A tyrosine projects from a helix of the target, a DUF2703 domain-containing protein from Chloroflexota, and the CDR1 and CDR3 loops of a nanobody gather around it.

Target sequence: MAELKIELLYFEDCPHWVYGLENLNSALKDEGLHDVDVQLVLINNEEDARKEKFLGSPSFHFNGEDLWPEERTSFQIACRVYHTEDGLQGYPSVDMLREQIRAIILQS

Starting nanobody: EVQLVESGGGLVQPGRSLTLSCAASGFTSDNVVMGWYRQAPGKQRELVAAIVNELTVYADSVKGRFTISRDNAKNSIYLQMNSLRPEDTALYYCAANGSDDFGWYWGQGTQVTVSS

Predicted complex (target, then binder):
């Protein structure tokens, strides 16, 4: 089984990354991934945002790729908005995360 | 209105322990993130620890030495600080966010000074 590199990228002033981490952990557990470490990556300046191709806080990178990729020519520090079943939120739902995790597991 | 009240700071010798407390009121959600940030002189404020439900998060610099916990009423958090070092000297802020809130609410801070 290939090792998954799971990163949560966040900006300190956008506190919803903590709820995102909680939902990510729940989604990972629900998909049977119990021994996977989530690495927290602080994005605190525009150089880091460009280096990591940051799409806003929180972002979720599996093996270096954003779970909801967007094509961009510039990257800025901002809070990210997700379209969830409960409306617009600053973090994805557990179900949204599970769908992306399943897609990655099946492609491996 | 949201209020955060910290207590428990003080002057301690290296290697000793201290417990910080923070009581929160005024939130309408039962899914509140709470945590501790600290700011040392000349440095930016940094996360120390955070807690929501069963999830705890720690800065690498404090893992294994500090423990965040909550009381049974879920309106107060504590930071148990063991094996304190001079570099832990900082103003410690309680912080909280309800899931529908824009950003962090901050307490006024409690000073922790670790000096021989």
């Amino acid at each position: 089984m290939a090792e998954l590199k799971i990163e949560l990228l966040y900006f300190e002033d956008c506190p919803h990354w903590v709820y995102g981490l909680e939902n990510l952990n729940s989604a990972l557990k629900d998909e049977g991934l119990h021994d996977v470490d989530v690495q927290l990556v602080l994005i605190n300046n525009e150089e880091d945002a460009r280096k990591e191709k940051f799409l806003g806080s929180p972002s979720f990178h599996f093996n270096g790729e954003d779970l909801w990729p967007e094509e961009r020519t510039s990257f800025q520090i901002a809070c990210r908005v997700y379209h969830t079943e409960d409306g617009l939120q600053g973090y994805p739902s557990v179900d949204m995360l599970r769908e992306q995790i399943r897609a990655i597991i099946l492609q491996s | 209105e949201v209020q955060l009240v910290e207590s428990g700071g003080g002057l301690v010798q290296p290697g000793r322990s201290l417990t910080l407390s923070c009581a929160a009121s005024g939130f309408t959600s039962d899914n509140v993130v709470m945590g501790w940030y600290r700011q040392a002189p000349g440095k930016q404020r940094e996360l120390v620890a955070a807690i929501v439900n069963e999830l705890t998060v720690y800065a690498d610099s404090v893992k294994g030495r500090f423990t965040i916990s909550r009381d049974n009423a879920k309106n107060s958090i504590y930071l148990q600080m063991n094996s304190l070092r001079p570099e832990d000297t900082a103003l410690y802020y309680c912080a909280a966010n309800g899931s529908d809130d824009f950003g962090w609410y901050w307490g006024q801070g409690t000073q922790v000074t670790v000096s021989s």

All structures here are computed, as is each verdict on whether a mutation strengthens, weakens or maintains binding. Numbering is sequential along each chain and follows no antibody scheme.

The tyrosine is Tyr19. Nearby, the binder's CDR2 covers target Trp17, Val18, Leu21 and Glu22, while its framework reaches target Glu12, Trp17 and Asn44. Each mutant is built on and compared with the template, the best design so far.

## Mutant 1

What do N53E in CDR2 and G98H in CDR3 do to the starting design?

Result: The mutant ranks lower and is set aside. Binder Asn53 hydrogen-bonds to target Glu22, and Gly98 grazes target Tyr19. A glutamate facing Glu22 could be repelled, but no reliable pose emerges, and the histidine may share the blame.

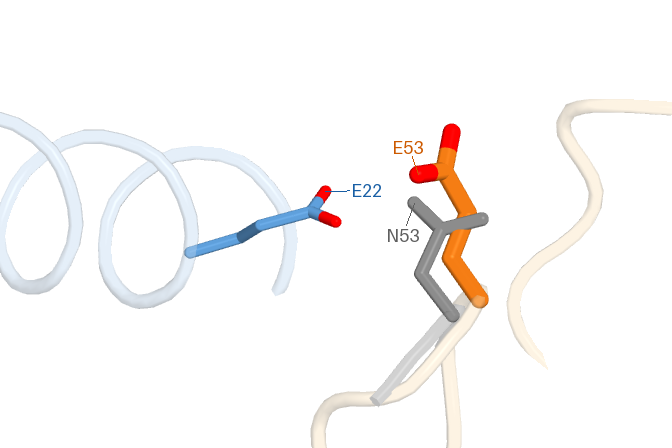
N53E beside target Glu22, with the old side chain gray, the new one orange and the target blue. Each close-up shows one of several predicted models, with close polar atoms joined by dashes; the text counts only contacts that most of the models share.

## Mutant 2

How does CDR3 respond to D101Y with W104V?

Result: The pair is predicted to be very damaging. In the template, Asp101 makes a backbone hydrogen bond to target His16, while Trp104 rests on target Pro15 and bonds to the Glu12 backbone. Valine may be too short or tyrosine too bulky; the mutant cannot be placed well enough to tell.

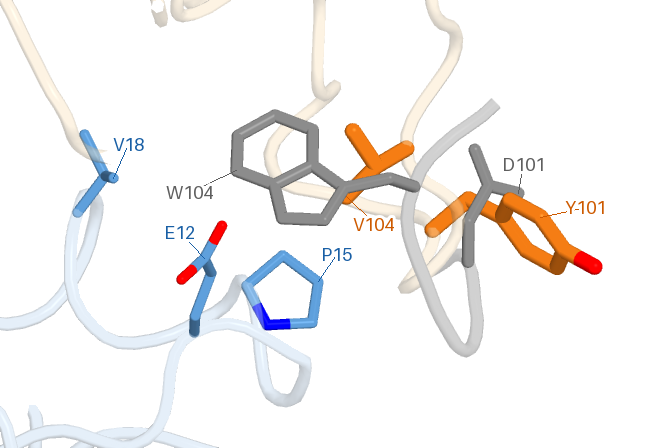
D101Y and W104V with target Glu12, Pro15 and Val18.

## Mutant 3

What follows from N31V and V33Y in CDR1, plus N53H in CDR2?

Result: This mutant scores far below the template. Binder Asn31 and Val33 both lie against target Tyr19, with Val33 also touching Val18. A ring at 33 might crowd the helix, and histidine might lose Asn53's bond to target Glu22, though the new geometry is uncertain.

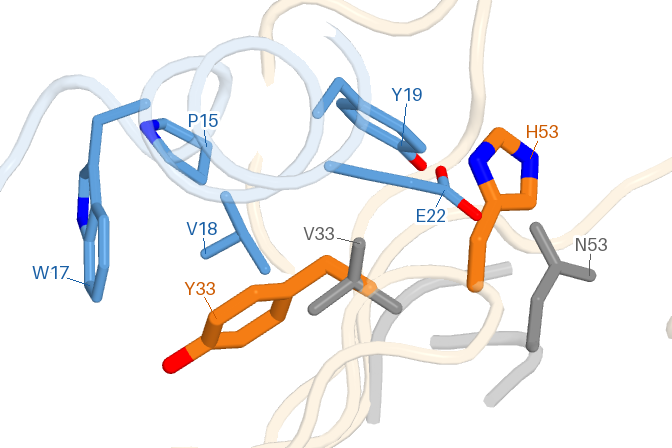
V33Y and N53H laid onto the template's pose, near target Val18, Tyr19 and Glu22.

## Mutant 4

What does F102W alone do in CDR3?

Result: It is expected to enhance affinity, and the mutant becomes the template. Phe102 only brushes target Pro15, whereas Trp102 lies against target His16, Cys79, Val81 and Gly90. The larger indole appears to bridge the helix and neighbouring loops, covering surface that the phenyl ring misses.

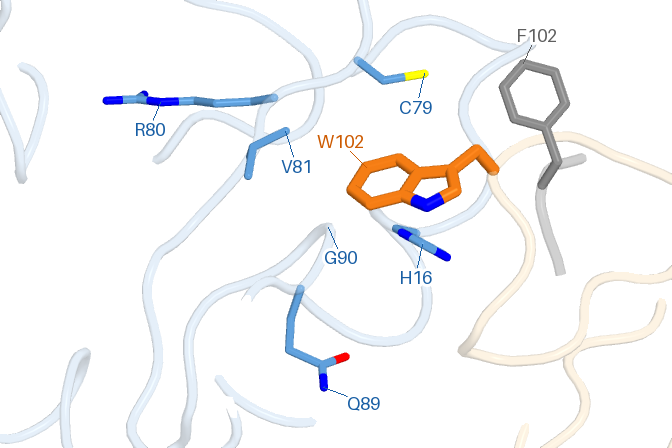
F102W among target His16, Cys79, Val81 and Gly90.

## Mutant 5

How do N31W in CDR1 and V57M in CDR2 fare?

Result: The predicted effect is strongly negative. Binder Asn31 contacts target Tyr19, and Val57 meets target Trp17. Both replacements are larger and may not fit, but without a dependable pose neither can be singled out.

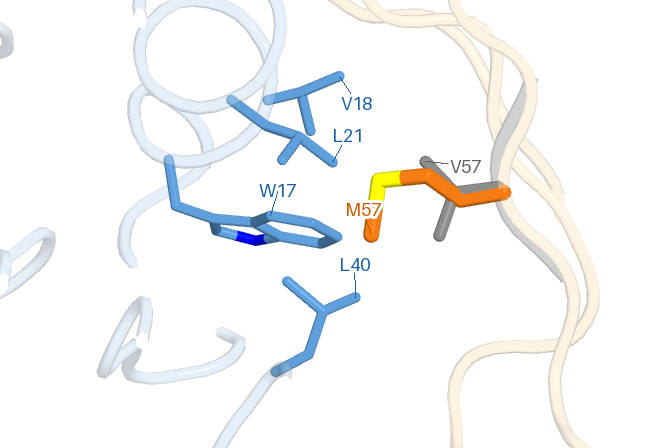
V57M overlaid on the template's pose, with target Trp17, Val18, Leu21 and Leu40.

## Mutant 6

What is the effect of N97Y in CDR3?

Result: This single mutation ranks far lower. Binder Asn97 sits against target Pro15 and hydrogen-bonds to Tyr19 through both backbone and side chain. The mutant's contacts are unresolved, but a bulky phenol probably cannot reproduce the compact amide's bonding in that space.

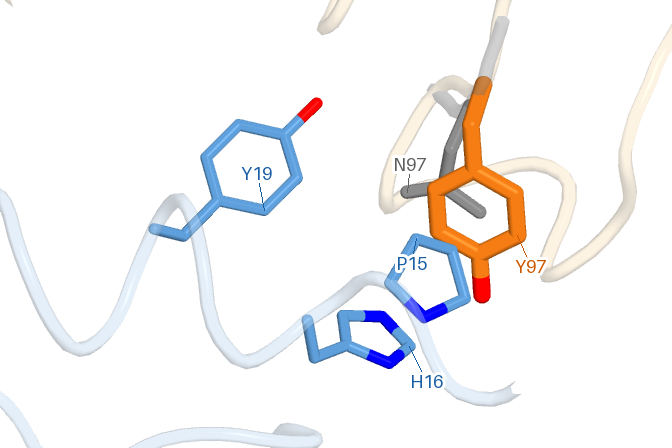
N97Y with target Pro15, His16 and Tyr19.

## Mutant 7

What happens with one mutation in each CDR: V33L, V52L and W102Y?

Result: The trio scores above the template and replaces it. Leu33 keeps target Val18 and Tyr19 and adds Pro15, while Leu52 retains Val18, Tyr19 and Glu22. Tyr102 gives up the tryptophan's packing and merely skims target Pro15 and His16. Elsewhere, binder Arg45 gains a salt bridge to target Asp13, Asn31 loses its hold on Tyr19, and Asn53 stops packing against Glu22. The longer leucines plausibly outweigh a loss at 102, though no mutation is isolated.

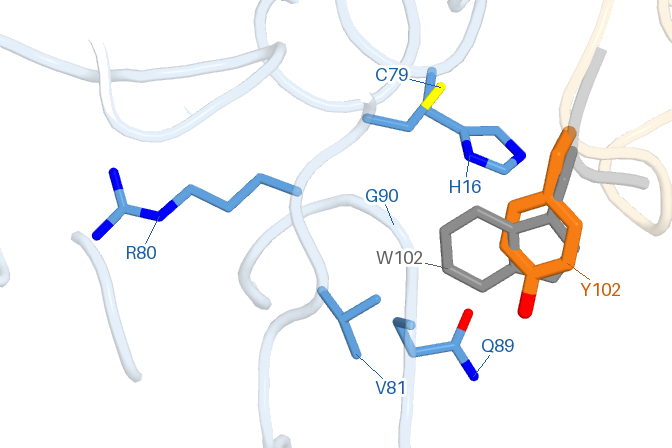
W102Y near target His16, Cys79, Val81 and Gly90.

## Mutant 8

Where do L52I and L55N in CDR2, with N97G in CDR3, rank?

Result: Far below the template. Binder Leu52 and Leu55 together cover target Val18, Tyr19, Leu21 and Glu22. The mutations reshape that cover, make part of it polar and delete the Asn97 amide that bonds to target Tyr19. Any of these could matter, and no trustworthy pose distinguishes them.

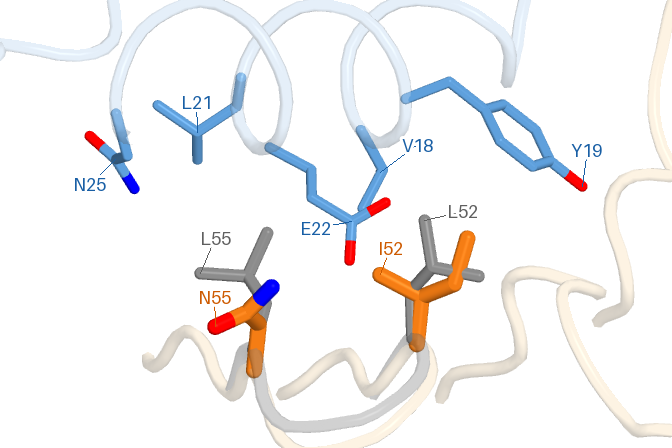
L52I and L55N placed on the template's pose, beside target Val18, Tyr19, Leu21 and Glu22.

## Mutant 9

What comes of L33Y, L52R and Y102E across the three CDRs?

Result: They are expected to reduce affinity sharply. The binder's leucines share target Val18 and Tyr19, a largely nonpolar patch that may suit neither a broad ring nor a charge. Binder Tyr102 has little contact to lose. The new arrangement remains uncertain.

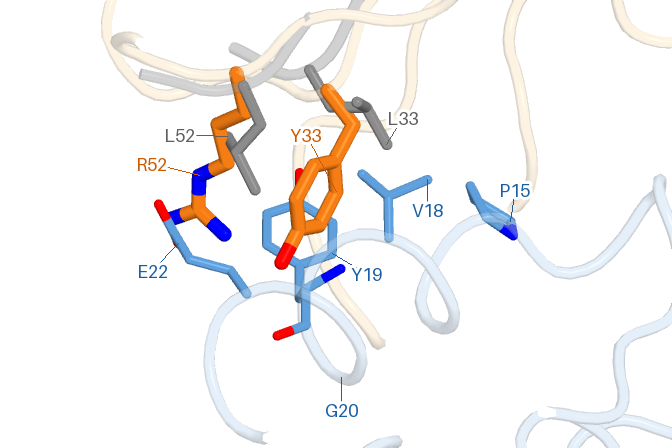
L33Y and L52R superimposed on the template's pose, with target Pro15, Val18, Tyr19 and Glu22.

## Mutant 10

How do G98E and Y102W together affect CDR3?

Result: The pair is predicted to be advantageous and is carried forward. Trp102 regains target His16, Cys79, Val81 and Gly90, while Glu98, like glycine, hardly meets target Tyr19. Mutant 4 makes tryptophan the likelier contributor, but the glutamate's share is unknown.

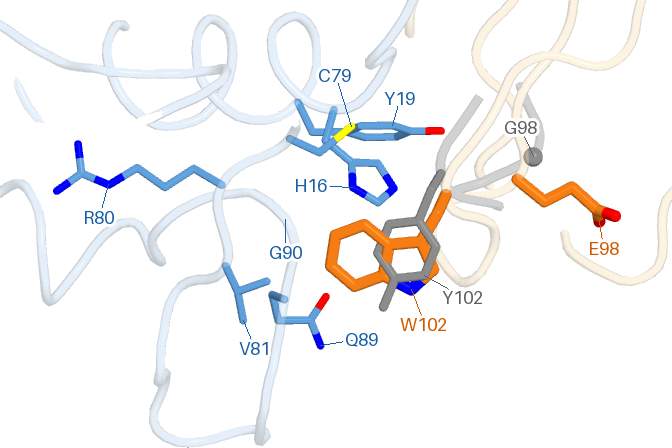
G98E and Y102W with target His16, Tyr19, Cys79, Val81 and Gly90.

## Mutant 11

What about the adjacent CDR3 mutations E98T and S99G?

Result: The mutant ranks much lower. Position 98 stays marginal. Ser99 packs against target Tyr19 and makes backbone hydrogen bonds to it and His16; Gly99 keeps only the bond to Tyr19. Lost packing and a looser loop may explain the drop, despite a new backbone bond from binder Leu33 to Tyr19.

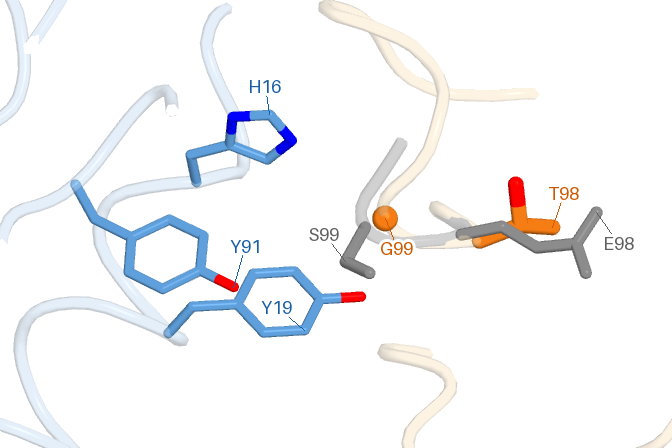
E98T and S99G beside target His16, Tyr19 and Tyr91.

## Mutant 12

How does L33I in CDR1 combine with L55F in CDR2?

Result: The predicted effect is large and negative. Ile33 still touches target Pro15, Val18 and Tyr19, and Phe55 still touches Leu21 and Glu22. Binder Asn53 loses its hydrogen bond to Glu22, while Asn31 regains a backbone bond to Tyr19. These shifts hardly explain so large a fall; side-chain shape may matter.

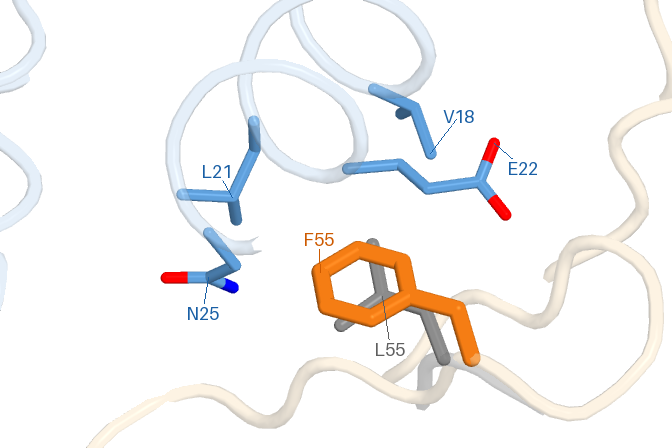
L55F against target Val18, Leu21, Glu22 and Asn25.

## Mutant 13

What do the charge changes L33R, L55D and D101A, one per CDR, produce?

Result: They are predicted to be highly damaging. Arg33 forms a salt bridge with target Glu22 but leaves Pro15, Asp55 has no stable contact, and Ala101 preserves the backbone bond to target His16. Among other shifts, binder Asn53 loses its bond to Glu22, while Tyr37 gains one to target Trp17 and Arg45 pairs with target Glu12. New polar contacts apparently cannot repay the lost nonpolar packing.

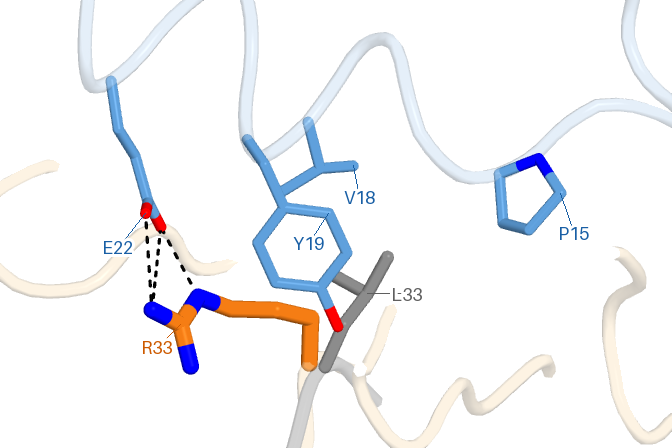
L33R with target Pro15, Val18, Tyr19 and Glu22.

## Mutant 14

What if L55F in CDR2 is paired with G103S in CDR3?

Result: The mutant scores below the template. Phe55 keeps target Leu21 and Glu22, and Ser103, like glycine, only grazes target Asp13 and Pro15. Binder Leu52 loses target Val18 as Val57 gains Leu21, and framework contacts with target Glu12 rearrange. The ring may nudge the binder aside, but serine could also contribute.

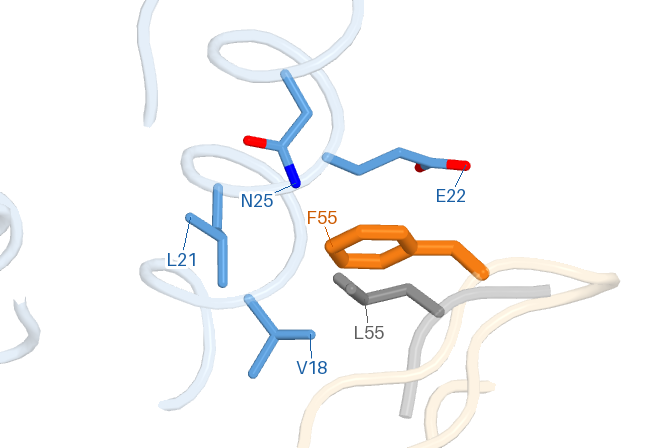
L55F near target Val18, Leu21, Glu22 and Asn25.

## Mutant 15

What does G103P do on its own?

Result: It is expected to reduce affinity greatly. Gly103 lightly touches target Asp13 and Pro15, and Pro103 only the latter, so contacts explain little. Proline restricts the backbone and may distort CDR3 between the binder's Trp102 and Trp104.

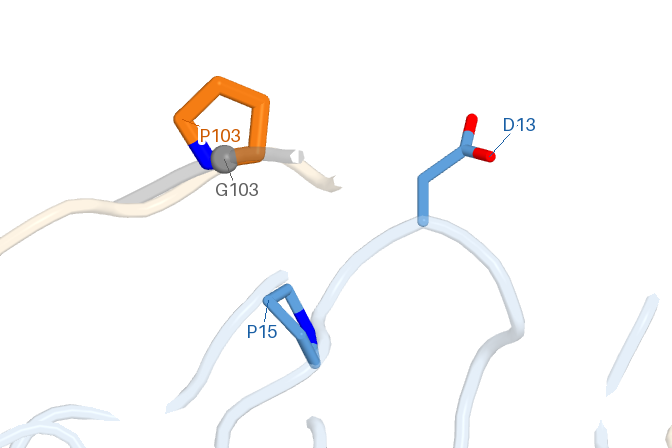
G103P beside target Asp13 and Pro15.

## Mutant 16

How does W104I, late in CDR3, compare?

Result: It is predicted to be tolerated, ranking about level, and the template stays. Ile104 loses the hydrogen bond to the target's Glu12 backbone but still lies against Asp13 and Pro15. Binder Asn31 and Leu33 gain contacts with target Tyr19. Nonpolar bulk thus seems sufficient at 104.

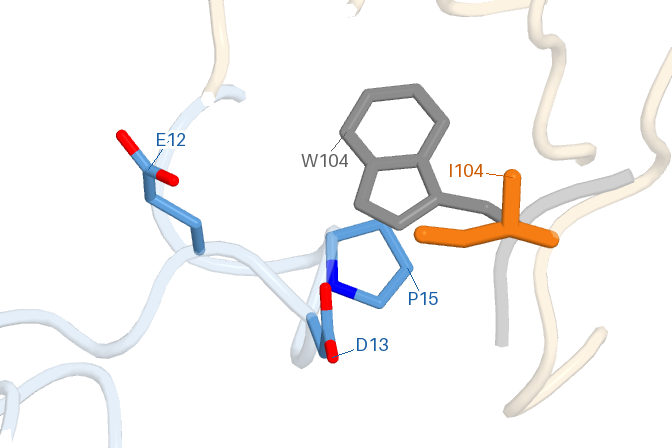
W104I with target Glu12, Asp13 and Pro15.

## Mutant 17

What do D101T and W102H do in CDR3?

Result: The pair scores far below the template. Thr101 maintains the backbone bond to target His16, but His102 loses Cys79, Val81 and Gly90 and scarcely reaches Pro15 and His16. The smaller, more polar ring is the likely cause, although threonine is not excluded.

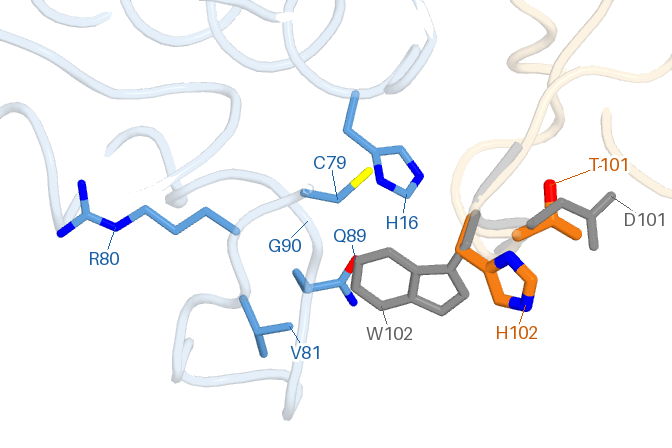
D101T and W102H near target His16, Cys79, Val81 and Gly90.

## The design and its target

Mutant 10 is the best overall. It carries V33L, V52L, G98E and F102W and ranks far above the start, with a moderately confident predicted interface.

Final sequence: EVQLVESGGGLVQPGRSLTLSCAASGFTSDNVLMGWYRQAPGKQRELVAAILNELTVYADSVKGRFTISRDNAKNSIYLQMNSLRPEDTALYYCAANESDDWGWYWGQGTQVTVSS

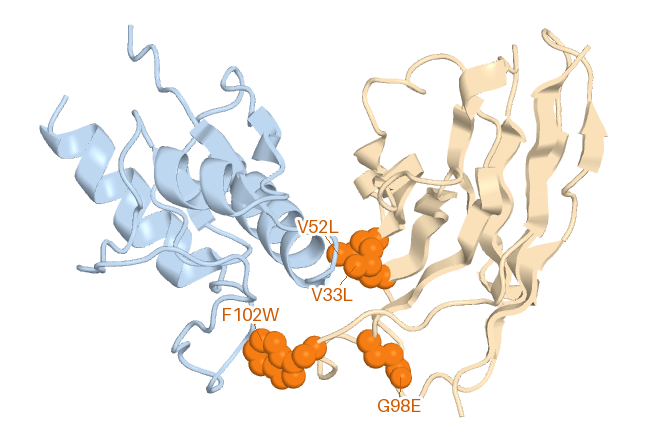
The final complex, with the target pale blue, the binder pale orange and side chains that differ from the start as orange spheres.

The predictions favor aliphatic cover for the target helix from Pro15 to Glu22, supplied by binder Leu33, Leu52, Leu55 and Val57. They favor compact polar residues alongside: Asn97 and Ser99 at target Tyr19, and Asn53 at target Glu22. In the framework, Tyr37, Arg45 and Leu47 engage the target's acidic Glu12 and Asp13.

At binder position 102, tryptophan is the only residue tried that is seen to reach target Cys79, Val81 and Gly90, whereas 104 accepts tryptophan or isoleucine. The predictions argue directly against tyrosine at 97 and proline at 103. Less directly, because they appear only in combinations, they disfavor glycine at 97 or 99, histidine at 102, and charged or aromatic side chains at 33, 52 and 55.